Designing a minibinder against a thermonuclease family protein

The target is a thermonuclease family protein from Comamonadaceae.

Target sequence: MAWQPWAGLLLLMLAWPVSAKPPAEPTSWQGVVTRVVDGDTVHVRPLEGGALHKIRIIGMDAPEICQAGGVAARTALNERIHQRMVTVKLQGVDVYGRDLALIYLSQEDVGQWMVQRGHAWSSRYRQDHGPYVQEEDNAKLLGRGLFAEMPAEYPRDFRRRHGRCPYQR

Starting minibinder sequence: DEFQLSDEDLEEMQNFVEDAPDEDDLNDPMSFFFLKMGKKYPNLPEEQKIKMMKEVQEEFIKRFKKKKKRKQ

All structures and outcomes described here are predictions from a structural model, and none has been verified by measurement.

Round 1 introduces L35F+K49L into the starting binder, our current lead. L35, in the second helix, rests against the target's I58 and G59, while K49, in the third, lies against the target's T27. The variant comes out far behind in the prediction and is dropped. L49 still meets T27, but F35 leaves its old partners for the target's P131, and binder E46 loses a hydrogen bond to T27. The ring may be too bulky for the leucine's place, although either mutation could be responsible.

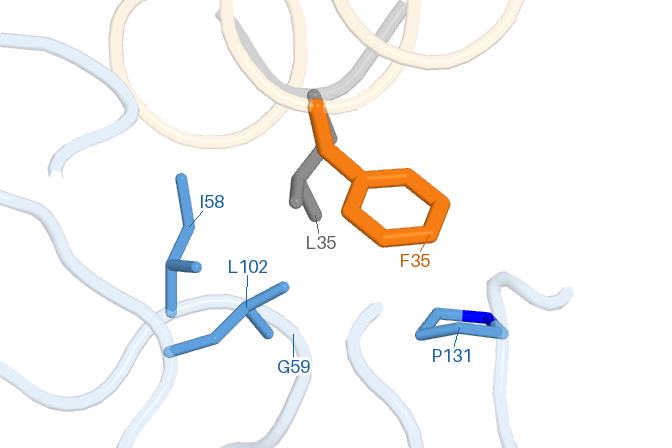
L35F near target I58, G59, L102 and P131, with the old side chain in gray, the new one in orange and target residues in blue. Throughout, dashed lines are the polar contacts of just the one model drawn; the description keeps to bonds found in a majority of the models.

Round 2 tries F34M+L35I. Binder F34, the neighbor of L35, lies across the target's strand residues Q91, G92 and L100. This pair is predicted to bind more weakly, so the lead stays. M34 touches G92 and V93, I35 touches I58 and Q91, and the binder's first helix loses contacts with the target's Y125. Both replacements are hydrophobic, which suggests that shape matters here as well as greasiness.

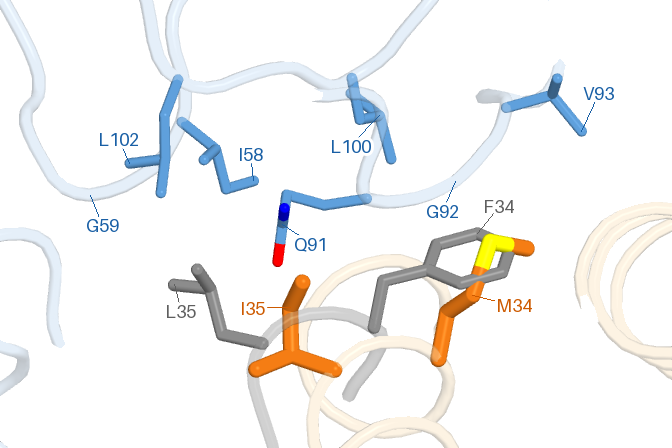
F34M+L35I with target I58, G59, Q91, G92, V93, L100 and L102.

In round 3 the mutations are D19N+L26F. D19, in the first helix, hydrogen-bonds to the target's Y125, forms a salt bridge with its R126, and reaches its R156 through a backbone hydrogen bond. L26 leans on the target's V95. The changes are predicted to diminish binding and are not kept. F26 still meets V95, and N19 stays near Y125 and R126, but a neutral amide cannot form the salt bridge. The missing charge is a plausible cause.

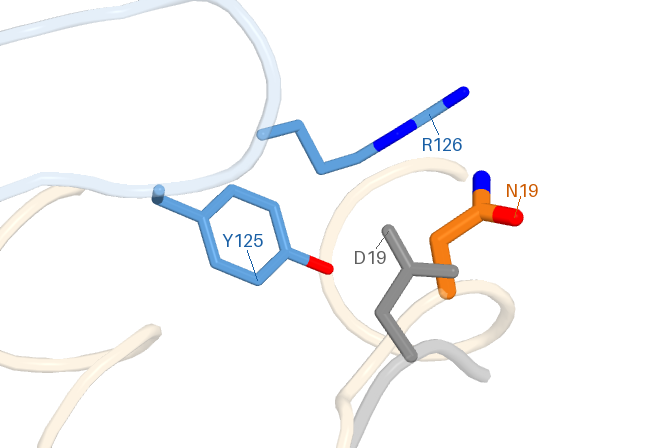
D19N beside target Y125 and R126.

Round 4 moves to the binder's third helix with V56I+Q57R. V56 has no lasting contact, whereas Q57 lies against the target's V93 and hydrogen-bonds to the backbone of its D94. The prediction is essentially unchanged, and the lead is retained. I56 remains out of contact. R57 preserves the glutamine's interactions and adds a hydrogen bond to the backbone of target V95, so another long hydrogen-bond donor seems able to do this job.

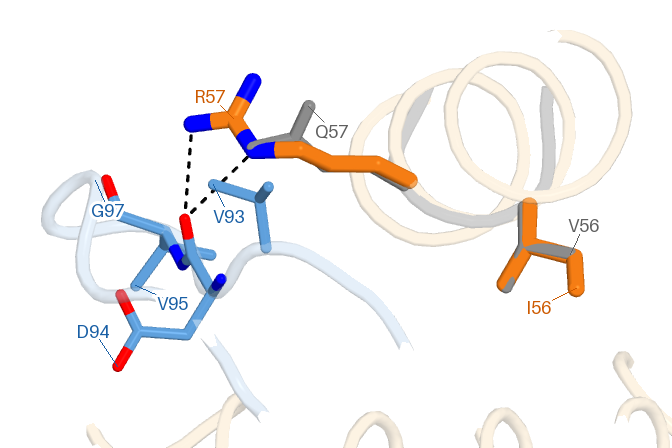
V56I+Q57R with target V93, D94, V95 and G97.

Round 5 tests A20M+K36E. Binder A20, in a loop, only grazes the target's R156, and K36 forms a salt bridge with the target's D128. Predicted binding is much weaker, and we discard the pair. M20 finds no stable partner, while E36 puts a negative charge beside D128. Turning attraction into repulsion is the likeliest explanation, though the charge reversal is not tested alone.

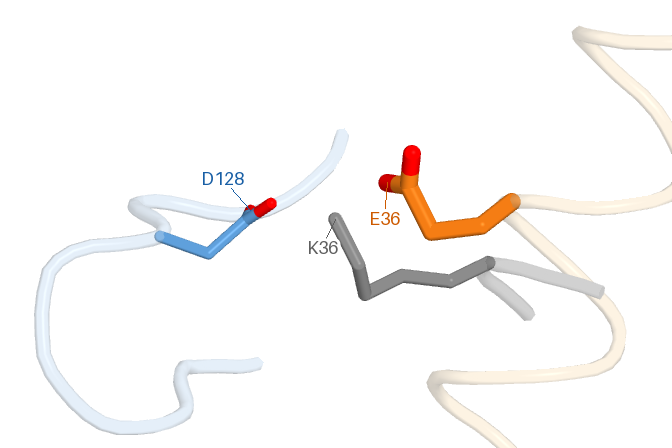
K36E next to target D128.

Round 6 brings in F16W+M53F. Binder F16 sits against the target's Y125, and M53 covers the target's T27, L90, Q91 and G92. The variant finishes about level with the current lead in the prediction and does not replace it. Both larger side chains keep the same partners, while binder N15 and D19 lose hydrogen bonds to Y125. There appears to be room for extra bulk, but no net reward for it.

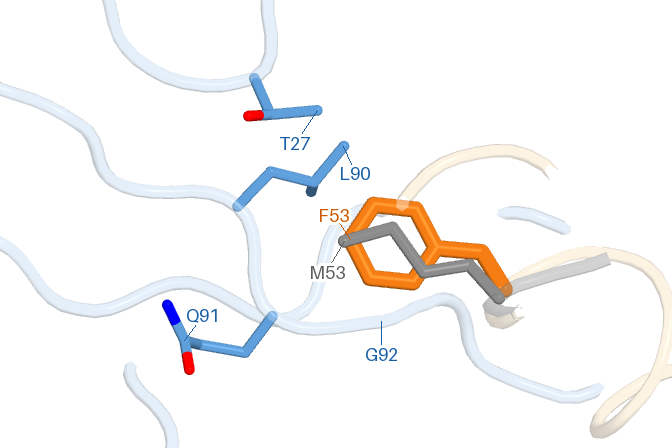
M53F against target T27, L90, Q91 and G92.

Round 7 combines A20I+F32W. A20 has only its glancing contact with target R156, while binder F32 nestles along a target loop, touching S123, R124, Y125, D128 and G130. The combination comes out behind in the prediction and is set aside. I20 brushes Y125. W32 gains a hydrogen bond to D128 but touches only that residue and Y125, and binder N15 and D19 again lose their hydrogen bonds to Y125. The large indole may fit poorly, or the isoleucine may disturb the binder's loop.

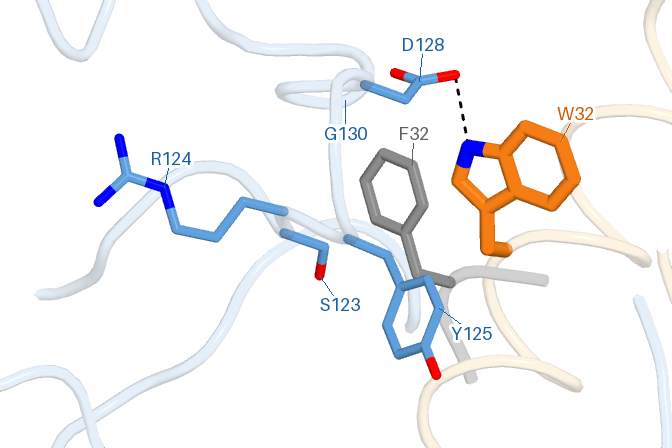
F32W with target S123, R124, Y125, D128 and G130.

Round 8 makes N15K+S31G. Binder N15 has a backbone hydrogen bond with the target's Y125, and S31 rests on the target's I58. This design is predicted to bind more tightly and becomes the current lead, carrying both mutations forward. K15 only skims Y125, G31 lightly touches target I58 and L100, and binder L35 trades target G59 for L102. Removing the serine side chain may let the helix settle against these hydrophobic residues, but the contacts do not clearly explain the gain or show which mutation supplies it.

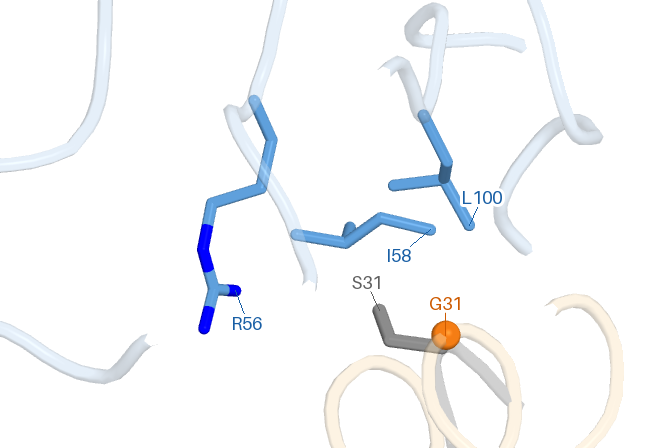
S31G near target R56, I58 and L100.

Round 9 applies F16L+M30I to the new lead. Binder F16 lies against target Y125, and M30 against target D94 and V95. Predicted binding hardly moves, so neither mutation is adopted. L16 still meets Y125, suggesting that this position needs no aromatic ring. I30 makes only faint contacts around its old site, a loss perhaps offset by a new salt bridge between binder D25 and target R159.

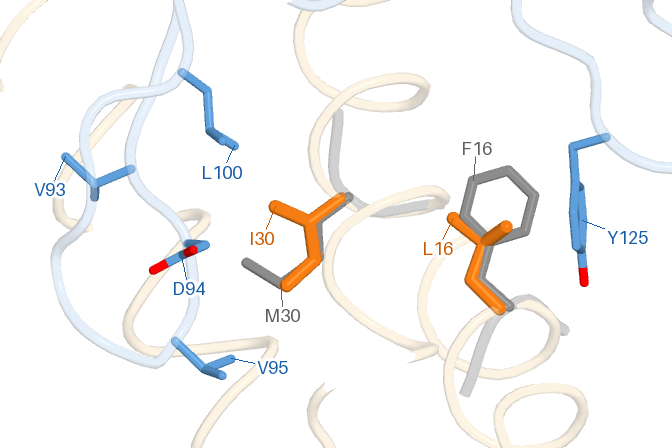
F16L+M30I with target V93, D94, V95, L100 and Y125.

Round 10 examines E46T+I61F, both in the binder's third helix. E46 lies along the target's P26 and T27, hydrogen-bonding to both the side chain and the backbone of T27. I61 touches the target's V95. The pair is predicted to diminish binding sharply, and the lead stands. F61 keeps V95, but T46 touches only target A24, and binder M53 also loses T27. Threonine probably lacks the reach and the carboxylate needed to hold this segment of the target.

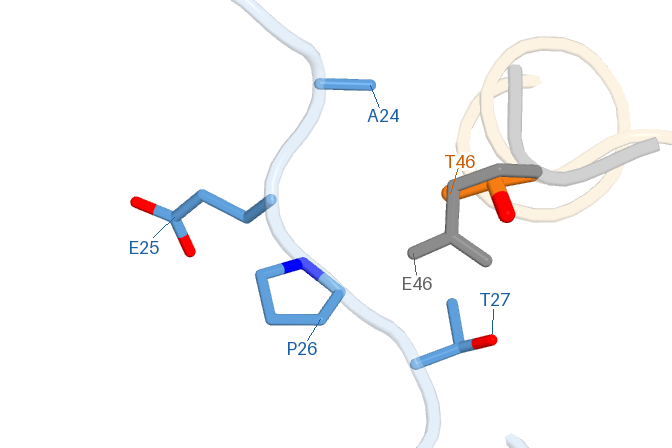
E46T beside target A24, E25, P26 and T27.

Round 11 pairs E23A+M53F. In the current lead, binder E23 rests against the target's V95 and Y96, and M53 still spans the target's T27, L90, Q91 and G92. The prediction shows no real difference, and the lead is unchanged. F53 again keeps the methionine's partners, while A23 retains light contact with V95 and Y96. The full glutamate side chain therefore seems dispensable.

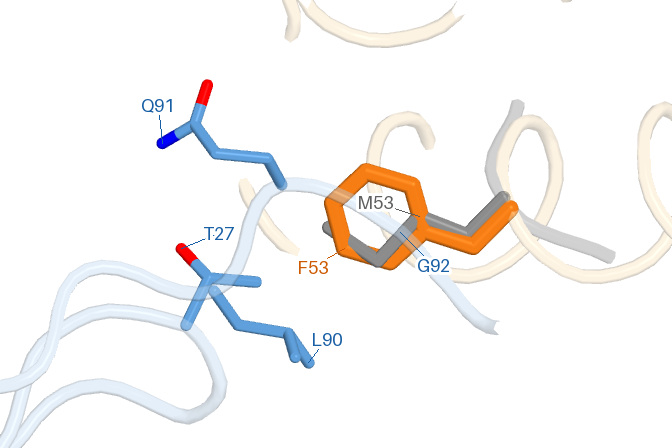
M53F with target T27, L90, Q91 and G92.

Round 12 tries K15Q+E23G. Binder K15 skims target Y125, and E23 has its contacts with target V95 and Y96. The variant falls behind in the prediction and is not carried forward. Q15 grazes target R126, and G23 has no persistent contact. Next door, binder D24 loses a hydrogen bond to target Y96, and D25 a salt bridge to target R160. Since alanine seems tolerated at position 23, glycine may be loosening the start of the helix, though losing the lysine could also matter.

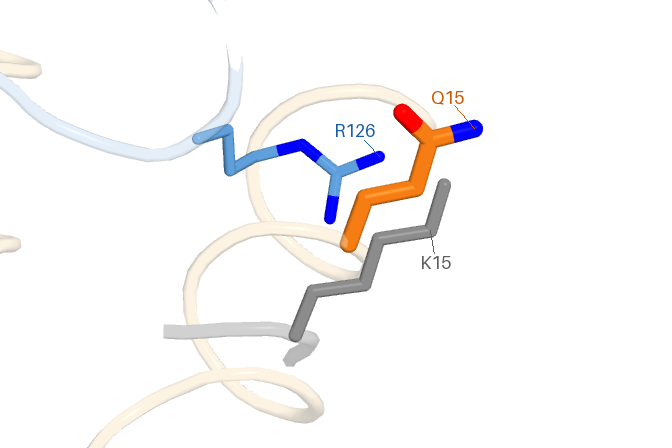
K15Q near target R126.

In round 13 we consider P21E+E46F. P21, in a binder loop, rests against the target's R160, and E46 holds the target's P26 and T27. The design is predicted to bind far more weakly and is dropped. The binder shifts on the target. E21 gains a salt bridge to R160, but F46, now against target P26 and Q91, cannot hydrogen-bond through its side chain, and binder D28 loses its salt bridge to target R159. As in round 10, releasing T27 is a likely cost.

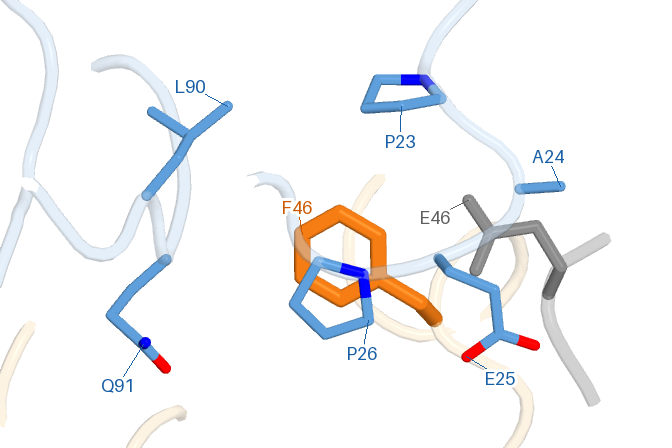
E46F with target P23, A24, E25, P26, L90 and Q91, the old binder laid onto the new pose.

Round 14 introduces D19P+E46D. In the current lead, binder D19 hydrogen-bonds to target Y125, pairs with R126 and has a backbone hydrogen bond with R160. E46 grips target T27 as before. Here the prediction puts the variant far behind, so the lead remains. The binder again changes position. P19 touches R126 without a salt bridge, and proline may also distort the first helix. The shorter D46 keeps a hydrogen bond to T27 but loses the one to its backbone. Length may thus matter at position 46, although the proline could account for much of the loss.

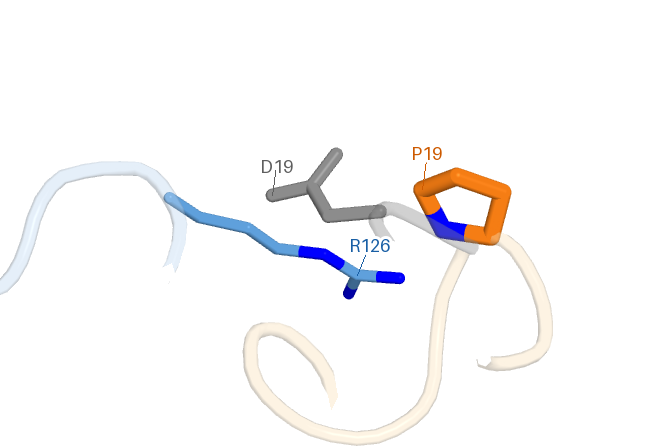
D19P beside target R126, the old binder laid onto the new pose.

Round 15 tests F34L+I61V. Binder F34 covers target Q91, G92 and L100, and I61 meets target V95. Weaker binding is predicted, and both mutations are left out. V61 still reaches V95, but L34 retains only Q91. Together with round 2, this suggests that a flat ring covers the strands around the target's glycine better than an aliphatic side chain does.

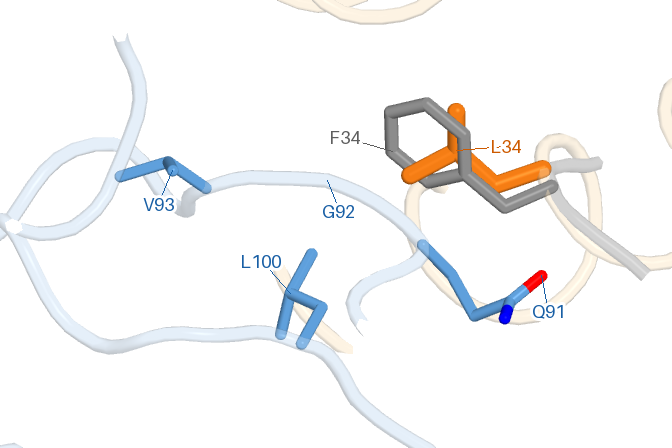
F34L with target Q91, G92, V93 and L100.

Round 16 makes M52Q+Q57V. Binder M52 just brushes the target's Q91, while Q57 touches target V93 and hydrogen-bonds to the backbone of D94. The result is a large drop in predicted binding, and the lead is kept. Q52 has no regular partner, and V57 meets V93 but loses the hydrogen bond. Arginine preserves that bond in round 4 with no overall penalty, so a donor probably matters here, though the change at position 52 may contribute.

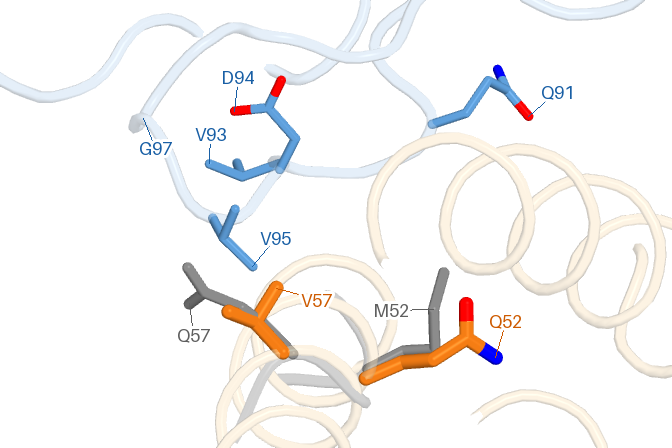
M52Q+Q57V with target Q91, V93, D94, V95 and G97.

Round 17 combines F16M+P29F. Binder F16 lies against target Y125, and P29, in the second helix, makes no consistent contact. These mutations are predicted to boost binding, and the variant becomes the current lead. M16 stays against Y125 and adds a backbone hydrogen bond with it. F29 reaches both Y125 and target R156, while binder D25 gains contact with R156 and a salt bridge to target R159. An aromatic ring suits tyrosine and arginine neighbors and may fill unused space, although the two mutations cannot be credited separately.

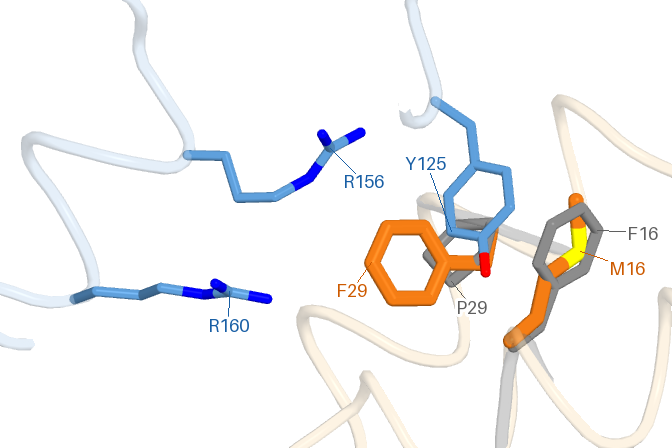
F16M+P29F with target Y125, R156 and R160.

Round 18 applies D19E+F32Y to that lead. Binder D19 engages target Y125, R126 and R160, and F32 lies along target S123, R124, Y125, D128 and G130. The two designs are about even in the prediction, so the lead holds. E19 keeps all the aspartate's interactions, consistent with charge mattering more than length there. Y32 gives up S123, R124 and G130 for a hydrogen bond to D128. Tryptophan makes the same trade in round 7, so those lost contacts alone do not explain that round's setback.

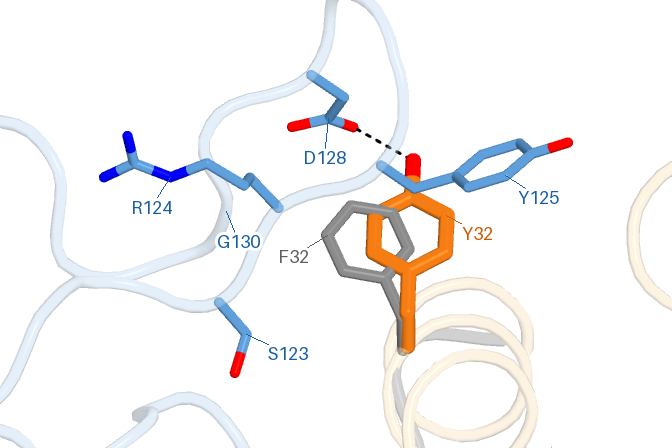
F32Y with target S123, R124, Y125, D128 and G130.

The best design overall is the one from round 17, carrying N15K+F16M+P29F+S31G. It comes out ahead of the starting binder in the prediction, and its interface is modelled with confidence.

Final sequence: DEFQLSDEDLEEMQKMVEDAPDEDDLNDFMGFFFLKMGKKYPNLPEEQKIKMMKEVQEEFIKRFKKKKKRKQ

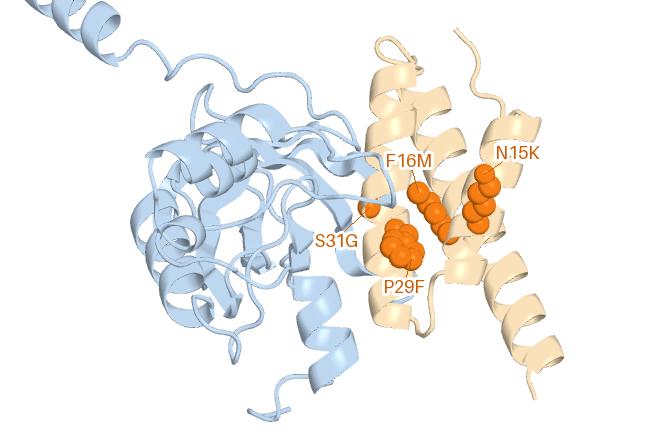
The whole final complex, with the target in pale blue, the binder in pale orange and side chains that differ from the start as orange spheres.

What does this target want from a binder? Because mutations come in pairs, the lessons for single positions are inferences. Around the target's Y125, the predictions favor a hydrophobic side chain at binder position 16, phenylalanine at 29, and phenylalanine or tyrosine at 32. They favor an acid at 19 to pair with target R126, and the best design sets binder D24, D25 and D28 against the target's arginines R56, R156, R159, R160 and R164.

Across the target's strands and nearby loops, the predictions favor binder F34 and L35, with glycine at 31 accompanied by lysine at 15. Position 53 accepts methionine or phenylalanine. Position 57 appears to need a long hydrogen-bond donor for the backbone of target D94, and position 46 a glutamate to hold target T27, since every variant replacing it falls far behind.

The predictions argue against an acid at binder position 36 near target D128, against removing the charge at 19, and against glycine at 23, an aliphatic residue at 34 or valine at 57. A new salt bridge or hydrogen bond is not enough by itself. The favored designs add contact while preserving the main polar anchors.